Q: The target is the chaperone protein ClpB from Bacillota.

Target sequence: MFYKPLNKEAITTIVDLLMKELNSRLKENKLKCTLTPRAKAFIAEEGFDPVYGARPLKRYLQKTVETLIAKIIIKDDPKPDTEFIVDEKNGELFVKGH

Starting minibinder sequence: SPEYEKEARRAIEEVMEILEERGEPSEEIREYLEELVEAGKVVVDAFELKDEDGREAVYVFVYDKDTRSAVLFKVTEPEGAKALLEYLKELAQ

The two are predicted to dock like this:
Amino acid sequence: MFYKPLNKEAITTIVDLLMKELNSRLKENKLKCTLTPRAKAFIAEEGFDPVYGARPLKRYLQKTVETLIAKIIIKDDPKPDTEFIVDEKNGELFVKGH
Amino acid sequence: SPEYEKEARRAIEEVMEILEERGEPSEEIREYLEELVEAGKVVVDAFELKDEDGREAVYVFVYDKDTRSAVLFKVTEPEGAKALLEYLKELAQ
């Protein structure tokens, strides 16, 4: 191995800020979304490009996490104070219990 | 690659435009960014996001290709802009 592992701290900070913005919108309907550490690491890895940087990260999170949440909201009309926990398994993001 | 060079120049201009509008602009920052990006040593981005307090903020992302590490600077605050400049100086040495 001739190279250092990618340091993702700054990228995960951007993910955290984007999640705060999502949660501010979800709060209007008394909902909340939380990423597991595994999901956050996966999003940071998938959303970063060593040529284009972290520029696509907001769109990636919208297309993945926000889409997952929107589908559940439409299908299940969840109760107030429902928390969506997003996890990762085998390269796929999912909401736990769904 | 001409696409990479075009994207790199666009990224520098985007960062500097945002700094002029919302942040702490500096000719030294532009000069170091141009040097480092043209040398292929860094990738830079700028983001307009809400901070931990819900206030509008501007962040500059710098990825160092040699160390494979990235740093994020909140440049709507003078301390963040100063830290960005000092970081770029270190990378350019």

All structures and binding effects here are inferred by computation rather than measured. Would you keep the binder's D51E+E52Q variant or drop it?

A: Drop it; predicted binding suffers badly. In the starting design, binder D51 on strand 1 grazes target L17, and the backbone of loop residue E52 hydrogen-bonds to target K20. The variant has no reliable placement on the target, and those light contacts don't explain so large a loss. The starting design remains the incumbent.

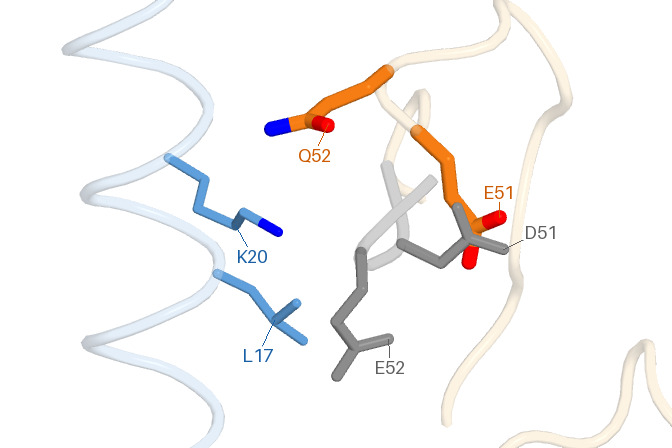
D51E+E52Q is laid onto the earlier design's pose near target L17 and K20, with old side chains gray, new ones orange and target residues blue. In every panel, a dashed line is a polar contact in that particular model; the text goes by what most predictions agree on, which may be fewer bonds.

Q: What's the verdict on L72E?

A: Unfavourable, with much weaker predicted binding. Binder L72 on strand 3 rests against T13 and I14 in a target helix. With glutamate there, no convincing complex emerges, probably because a charge is costly to bury against that largely nonpolar patch.

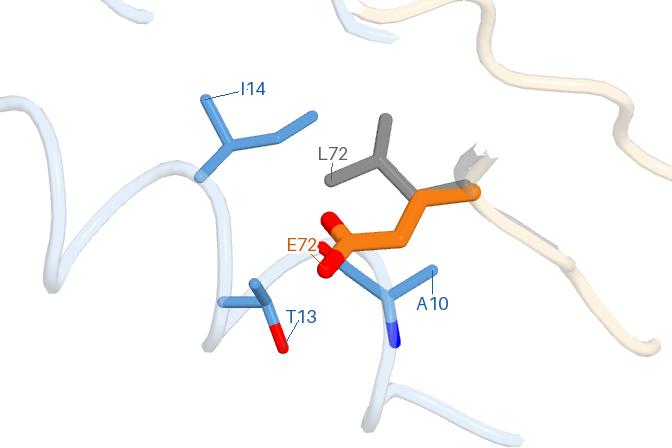
L72E is overlaid on the earlier pose beside target A10, T13 and I14.

Q: Is R10E+V44F an upgrade?

A: No, a predicted downgrade. Binder R10 on helix 1 has no stable contact with the target, while V44 on strand 1 just brushes target R55. The variant's docking is uncertain, so the effects of the charge reversal and the added bulk can't be separated.

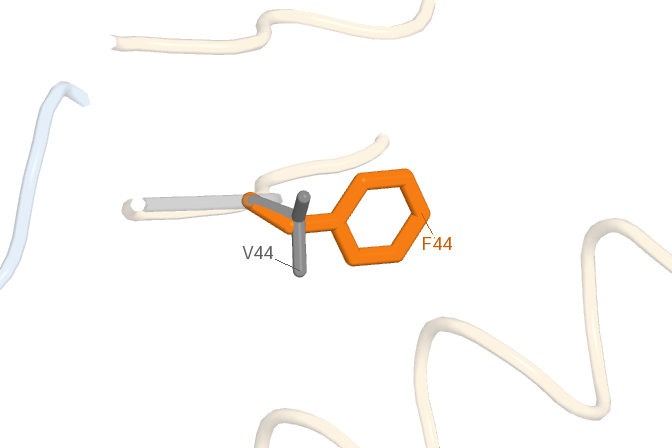
V44F is shown with no target residue near enough to draw.

Q: Rate D45E+E52N+T67E as positive, negative, or null for affinity.

A: Negative, the prediction says, with no dependable binding geometry. Binder D45 on strand 1 hydrogen-bonds to the backbone of target A54 and forms a salt bridge with target R55. In the binder's loops, E52 bonds to target K20 and T67 skims target K4. Glutamate's extra carbon may misplace the carboxylate at 45, but any of the three mutations could be responsible.

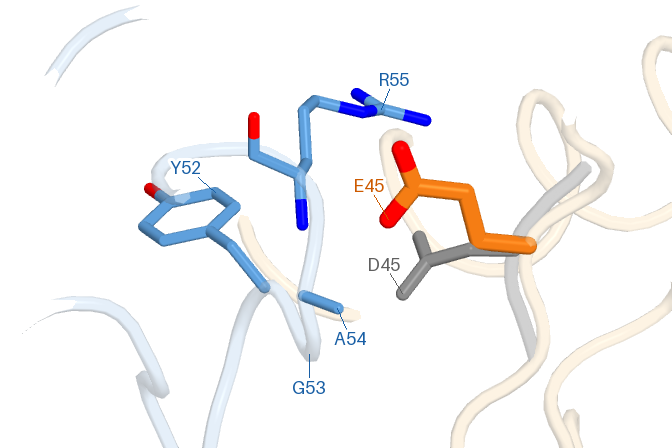
D45E appears with target Y52, G53, A54 and R55.

Q: Would you keep E52M on its own or drop it?

A: Drop it; modelled binding suffers. Methionine lies against target K20, and binder L49 gains contact with target E21, but the loop's backbone hydrogen bond to K20 disappears. The new packing apparently fails to make up for changing this polar loop residue.

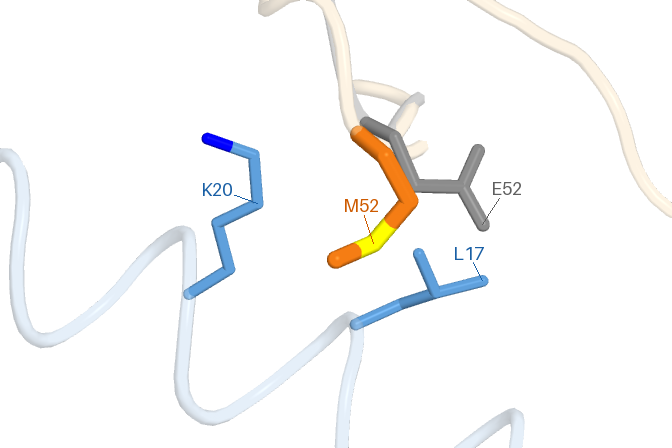
E52M is shown beside target L17 and K20.

Q: What's the verdict on L49F?

A: Favourable: predicted binding improves, and this design becomes the incumbent. On binder strand 1, leucine packs against only target L17, whereas phenylalanine reaches L17, L18 and E21. Covering more of the target helix seems to outweigh what is lost: binder F47's packing against target R55, and the backbone hydrogen bonds from binder K50 and E52 to target E21 and K20.

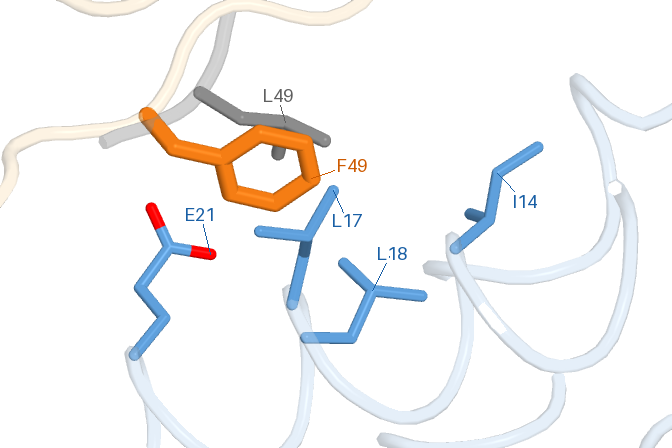
L49F is shown with target I14, L17, L18 and E21.

Q: Is E14R+F47W+E52R an upgrade?

A: No, a steep predicted downgrade, without a trustworthy pose. In the incumbent, E14 on helix 1 forms a salt bridge with target R55, F47 on strand 1 sits against target I14 and A54, and E52 grazes target K20. The arginines would put positive charge near two positive target residues, and tryptophan may be too large, though neither explanation is isolated.

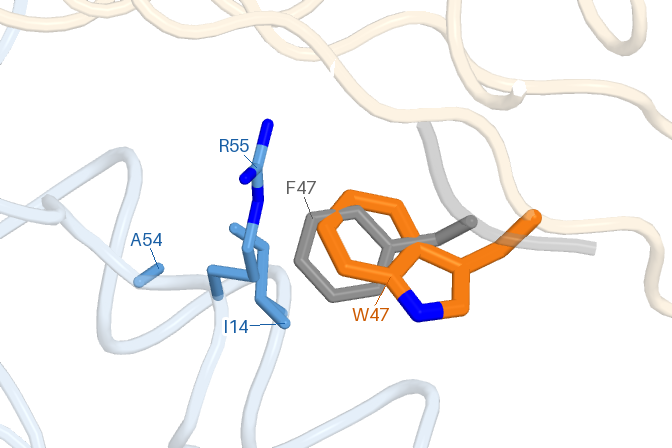
F47W appears with target I14, A54 and R55.

Q: How would you rate E48Y+R68N+A70N for affinity?

A: Null, as computed, so the incumbent stays. Binder position 48 on strand 1 only brushes target E21 with either side chain. On strand 3, N68 gives up arginine's faint contacts with target Y3 through N7, while N70 settles against target I11, where alanine only skims N7 and A10. Binder F61 also gains target G53. These changes may be minor, or may cancel.

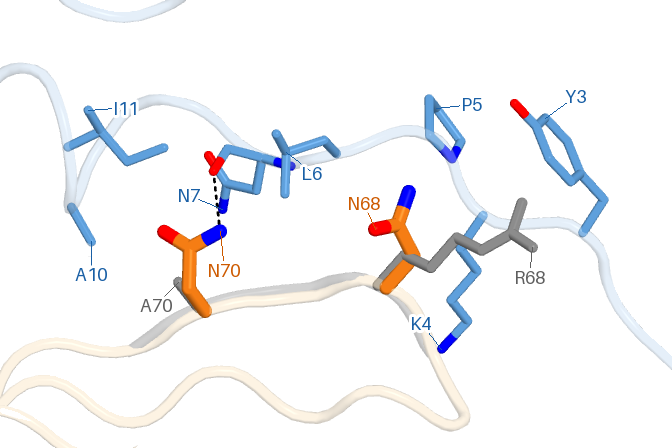
R68N+A70N is shown with target Y3 through N7, A10 and I11.

Q: Would you keep or drop A70I?

A: Drop it; binding is expected to suffer severely. Binder A70 lightly touches target N7 and A10, and with isoleucine the complex loses any clear arrangement. Since asparagine is tolerated here alongside other mutations, size alone is an unlikely cause. Isoleucine's branching close to the backbone may fit poorly.

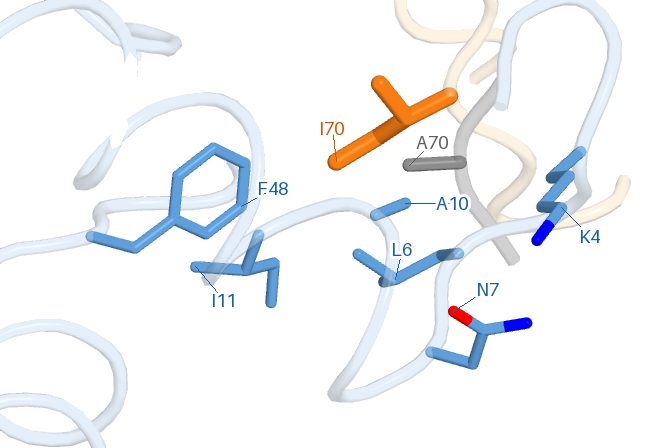
A70I is shown among target K4, L6, N7, A10, I11 and F48.

Q: What's the verdict on F61Y?

A: Unfavourable, with far weaker modelled binding. Binder F61 on strand 2 nestles among target A10, I11, I14, F48 and A54. Tyrosine retains only I14 and A54, and binder D45 loses a hydrogen bond to the backbone of target R55. This hydrophobic pocket probably offers the added hydroxyl neither room nor a good partner.

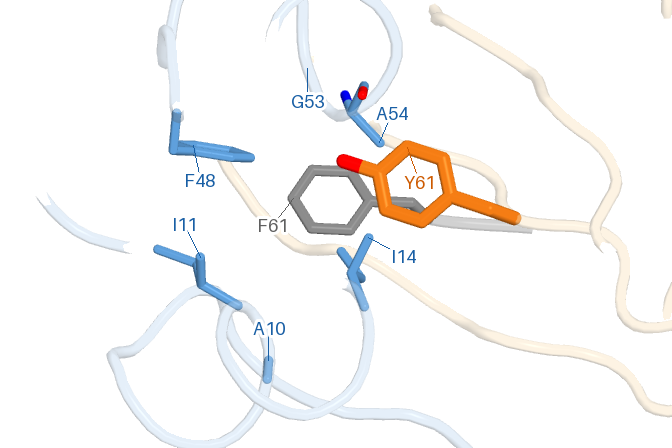
F61Y appears with target A10, I11, I14, F48, G53 and A54.

Q: Is V43T+D45N+R68Y an upgrade?

A: Yes, a predicted upgrade, and all three join L49F in the incumbent. On binder strand 1, V43 only skims the target's P50 to G53 loop. Threonine, similar in shape but carrying a hydroxyl, hydrogen-bonds to the backbone of target P50 and leans on Y52. Binder N45 gives up the salt bridge and backbone bond to target R55, but keeps the bond to the A54 backbone and adds one to that of Y52. Unlike aspartate, asparagine can donate hydrogen bonds as well as accept them.

Binder Y68 also makes a backbone-to-backbone bond with target N7, and binder F61 gains target G53. Better pairing with the target's backbone is a plausible reason, but no single mutation can take the credit.

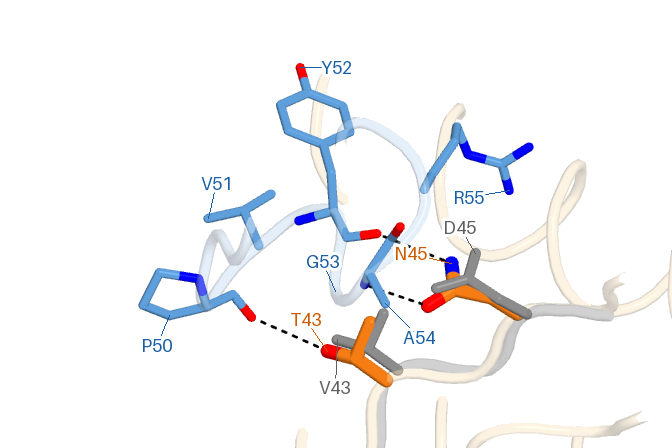
V43T+D45N is shown along target P50 through R55.

Q: Rate A11S+I18L: positive, negative, or null?

A: Positive for predicted affinity, so both enter the incumbent. They lie on binder helix 1, where neither original residue has a lasting target contact. S11 now grazes target R55, binder L18 still makes no steady contact, and binder N45 gains packing against target A54. A subtle shift within the binder is possible, but the contacts explain little.

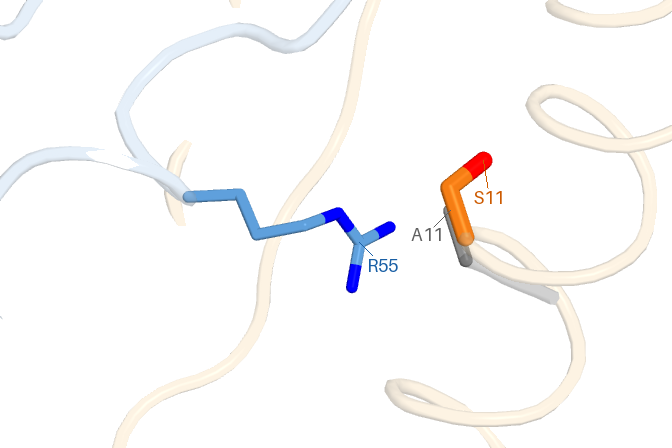
A11S is shown near target R55.

Q: Would you keep the Y63T variant or drop it?

A: Drop it; computed binding falls sharply. Binder Y63 on strand 2 spans target F48 and P50, while the shorter threonine reaches only F48. Binder T43 also loses its bond to target P50, N45 its packing with target G53, and F61 its packing with target I14. The ring seems to help seat its neighbours.

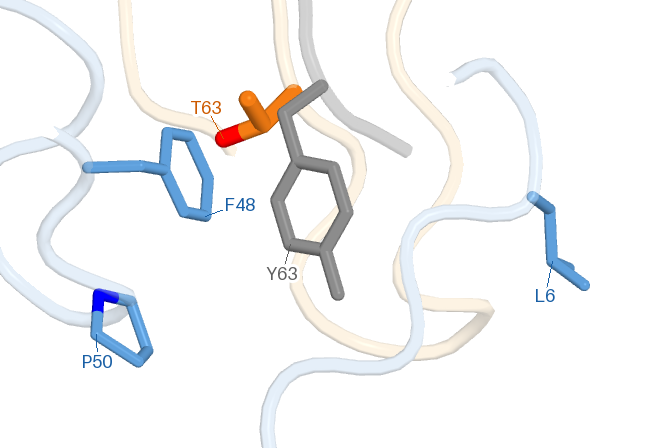
Y63T appears with target L6, F48 and P50.

Q: What's the verdict on R10W+E52V+A70Y?

A: Strongly unfavourable for predicted binding, with no credible docking. In the incumbent, R10 now lies against target R55 despite their like charges, E52 brushes target K20, and A70 skims target N7 and A10. Crowding by tyrosine would be consistent with A70I, but the other two mutations may contribute.

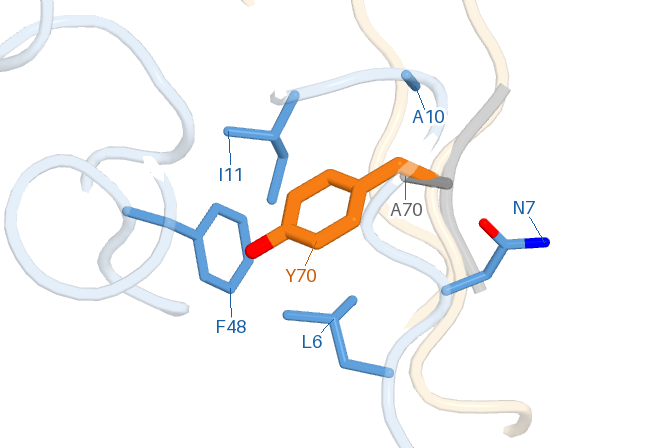
A70Y is overlaid on the earlier pose with target L6, N7, A10, I11 and F48.

Q: Is E14D+E48Q an upgrade?

A: No, more of a sidegrade in the predictions, and it isn't carried forward. The shorter binder D14 trades the salt bridge with target R55 for a glancing touch, and Q48 grazes target E21 just as glutamate does. Binder Y68's backbone bond to target N7, which comes and goes between designs, reappears. The salt bridge looks dispensable in this setting.

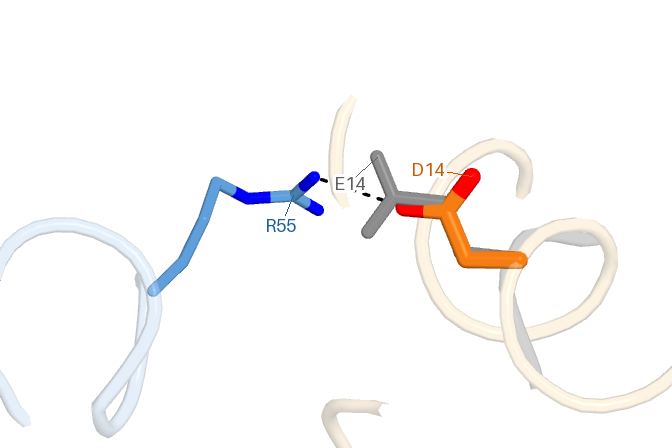
E14D is shown beside target R55.

Q: How would you rate T43M+N45Q for affinity?

A: Negative, as modelled. Binder M43 touches target G53 but lacks the hydroxyl that bonds to the backbone of target P50. Binder Q45 bonds to the backbone of target Y52, A54 and now R55, but no longer packs against A54. Binder S11 and F47 gain contacts with target R55, while Y63 loses target P50. The losses around P50 may matter more than the gains around R55.

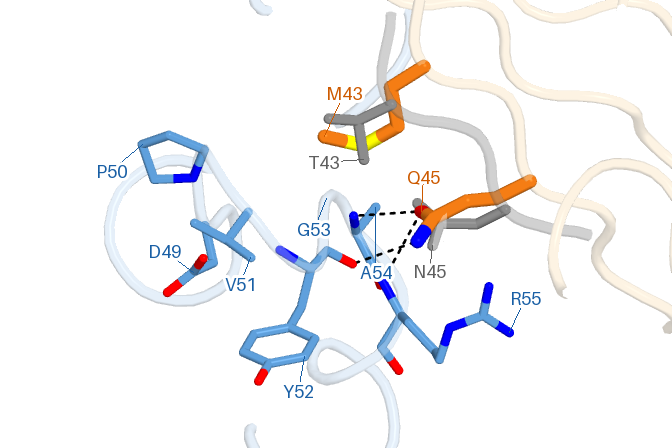
T43M+N45Q is shown along target D49 through R55.

Q: Would you keep or drop L72N?

A: Drop it; predicted binding is far weaker. The incumbent's L72 covers target A10, T13 and I14, and asparagine leaves the binder without a well-defined position. Since neutral asparagine fails as glutamate does, the likely problem in both is the loss of hydrophobic packing, and not charge alone.

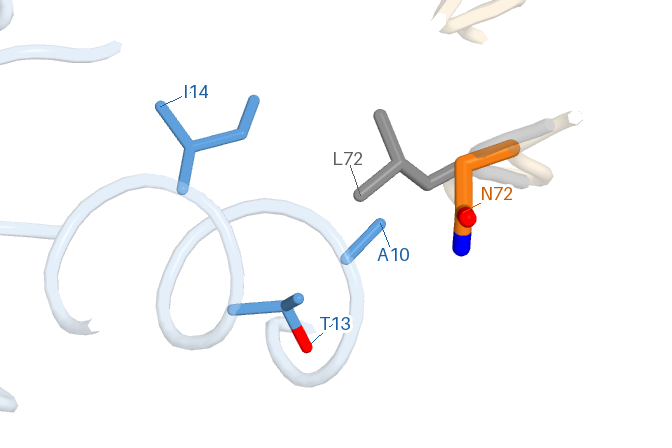
L72N is laid onto the earlier pose beside target A10, T13 and I14.

Q: What's the verdict on K50P?

A: Neutral. Predicted binding is about the same, so the incumbent stays. Binder K50 on strand 1 has no persistent target contact, and proline only just reaches target E21. Proline often disrupts strands, but this position appears to tolerate it.

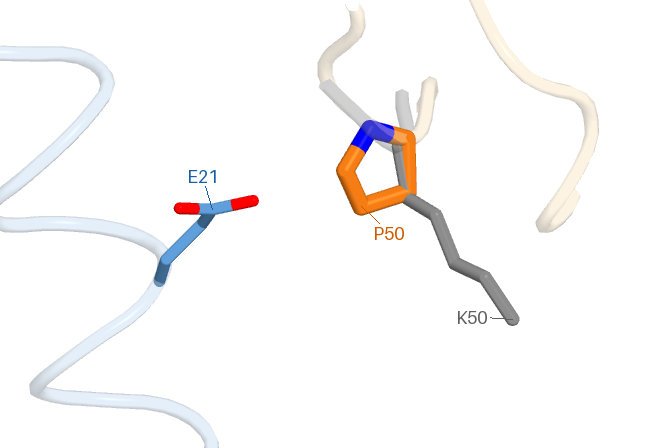
K50P is shown near target E21.

Q: Which design comes out best overall?

A: The one carrying A11S+I18L+V43T+D45N+L49F+R68Y. It is predicted to bind far better than the starting design, and its interface is modelled with confidence.

Final sequence: SPEYEKEARRSIEEVMELLEERGEPSEEIREYLEELVEAGKVTVNAFEFKDEDGREAVYVFVYDKDTYSAVLFKVTEPEGAKALLEYLKELAQ

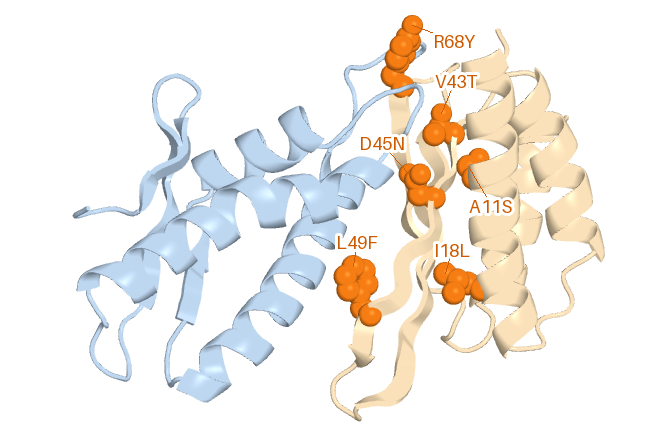
The whole final complex shows the target in pale blue and the binder in pale orange, with side chains that differ from the start as orange spheres.

Q: What does this target want from a binder?

A: The predictions favor a hydrophobic, largely aromatic sheet face. Binder F61 fills the pocket around target I11, I14, F48 and A54, with F47 and L72 sharing target I14. Binder Y59 and F49 cover target L17, with phenylalanine at 49 reaching more of that helix than leucine does, and binder Y63 spans target F48 and P50.

Beside this face, they favor short polar side chains, as in the binder's T43 and N45 pair, that hydrogen-bond to the target backbone between P50 and A54. Binder E7 and E14 pair with target R55, although the E14 bridge seems optional. Binder S11, L18 and Y68 arrive only in combinations, so their individual value is unknown.

The predictions argue against polar residues at binder position 72, a hydroxyl on the ring at 61, shrinking 63 to threonine, and isoleucine or perhaps tyrosine at 70. Every design that lengthens residue 45 or replaces E52 also fares worse, though only E52M stands alone. Binder positions 48 and 50 appear to leave the most freedom.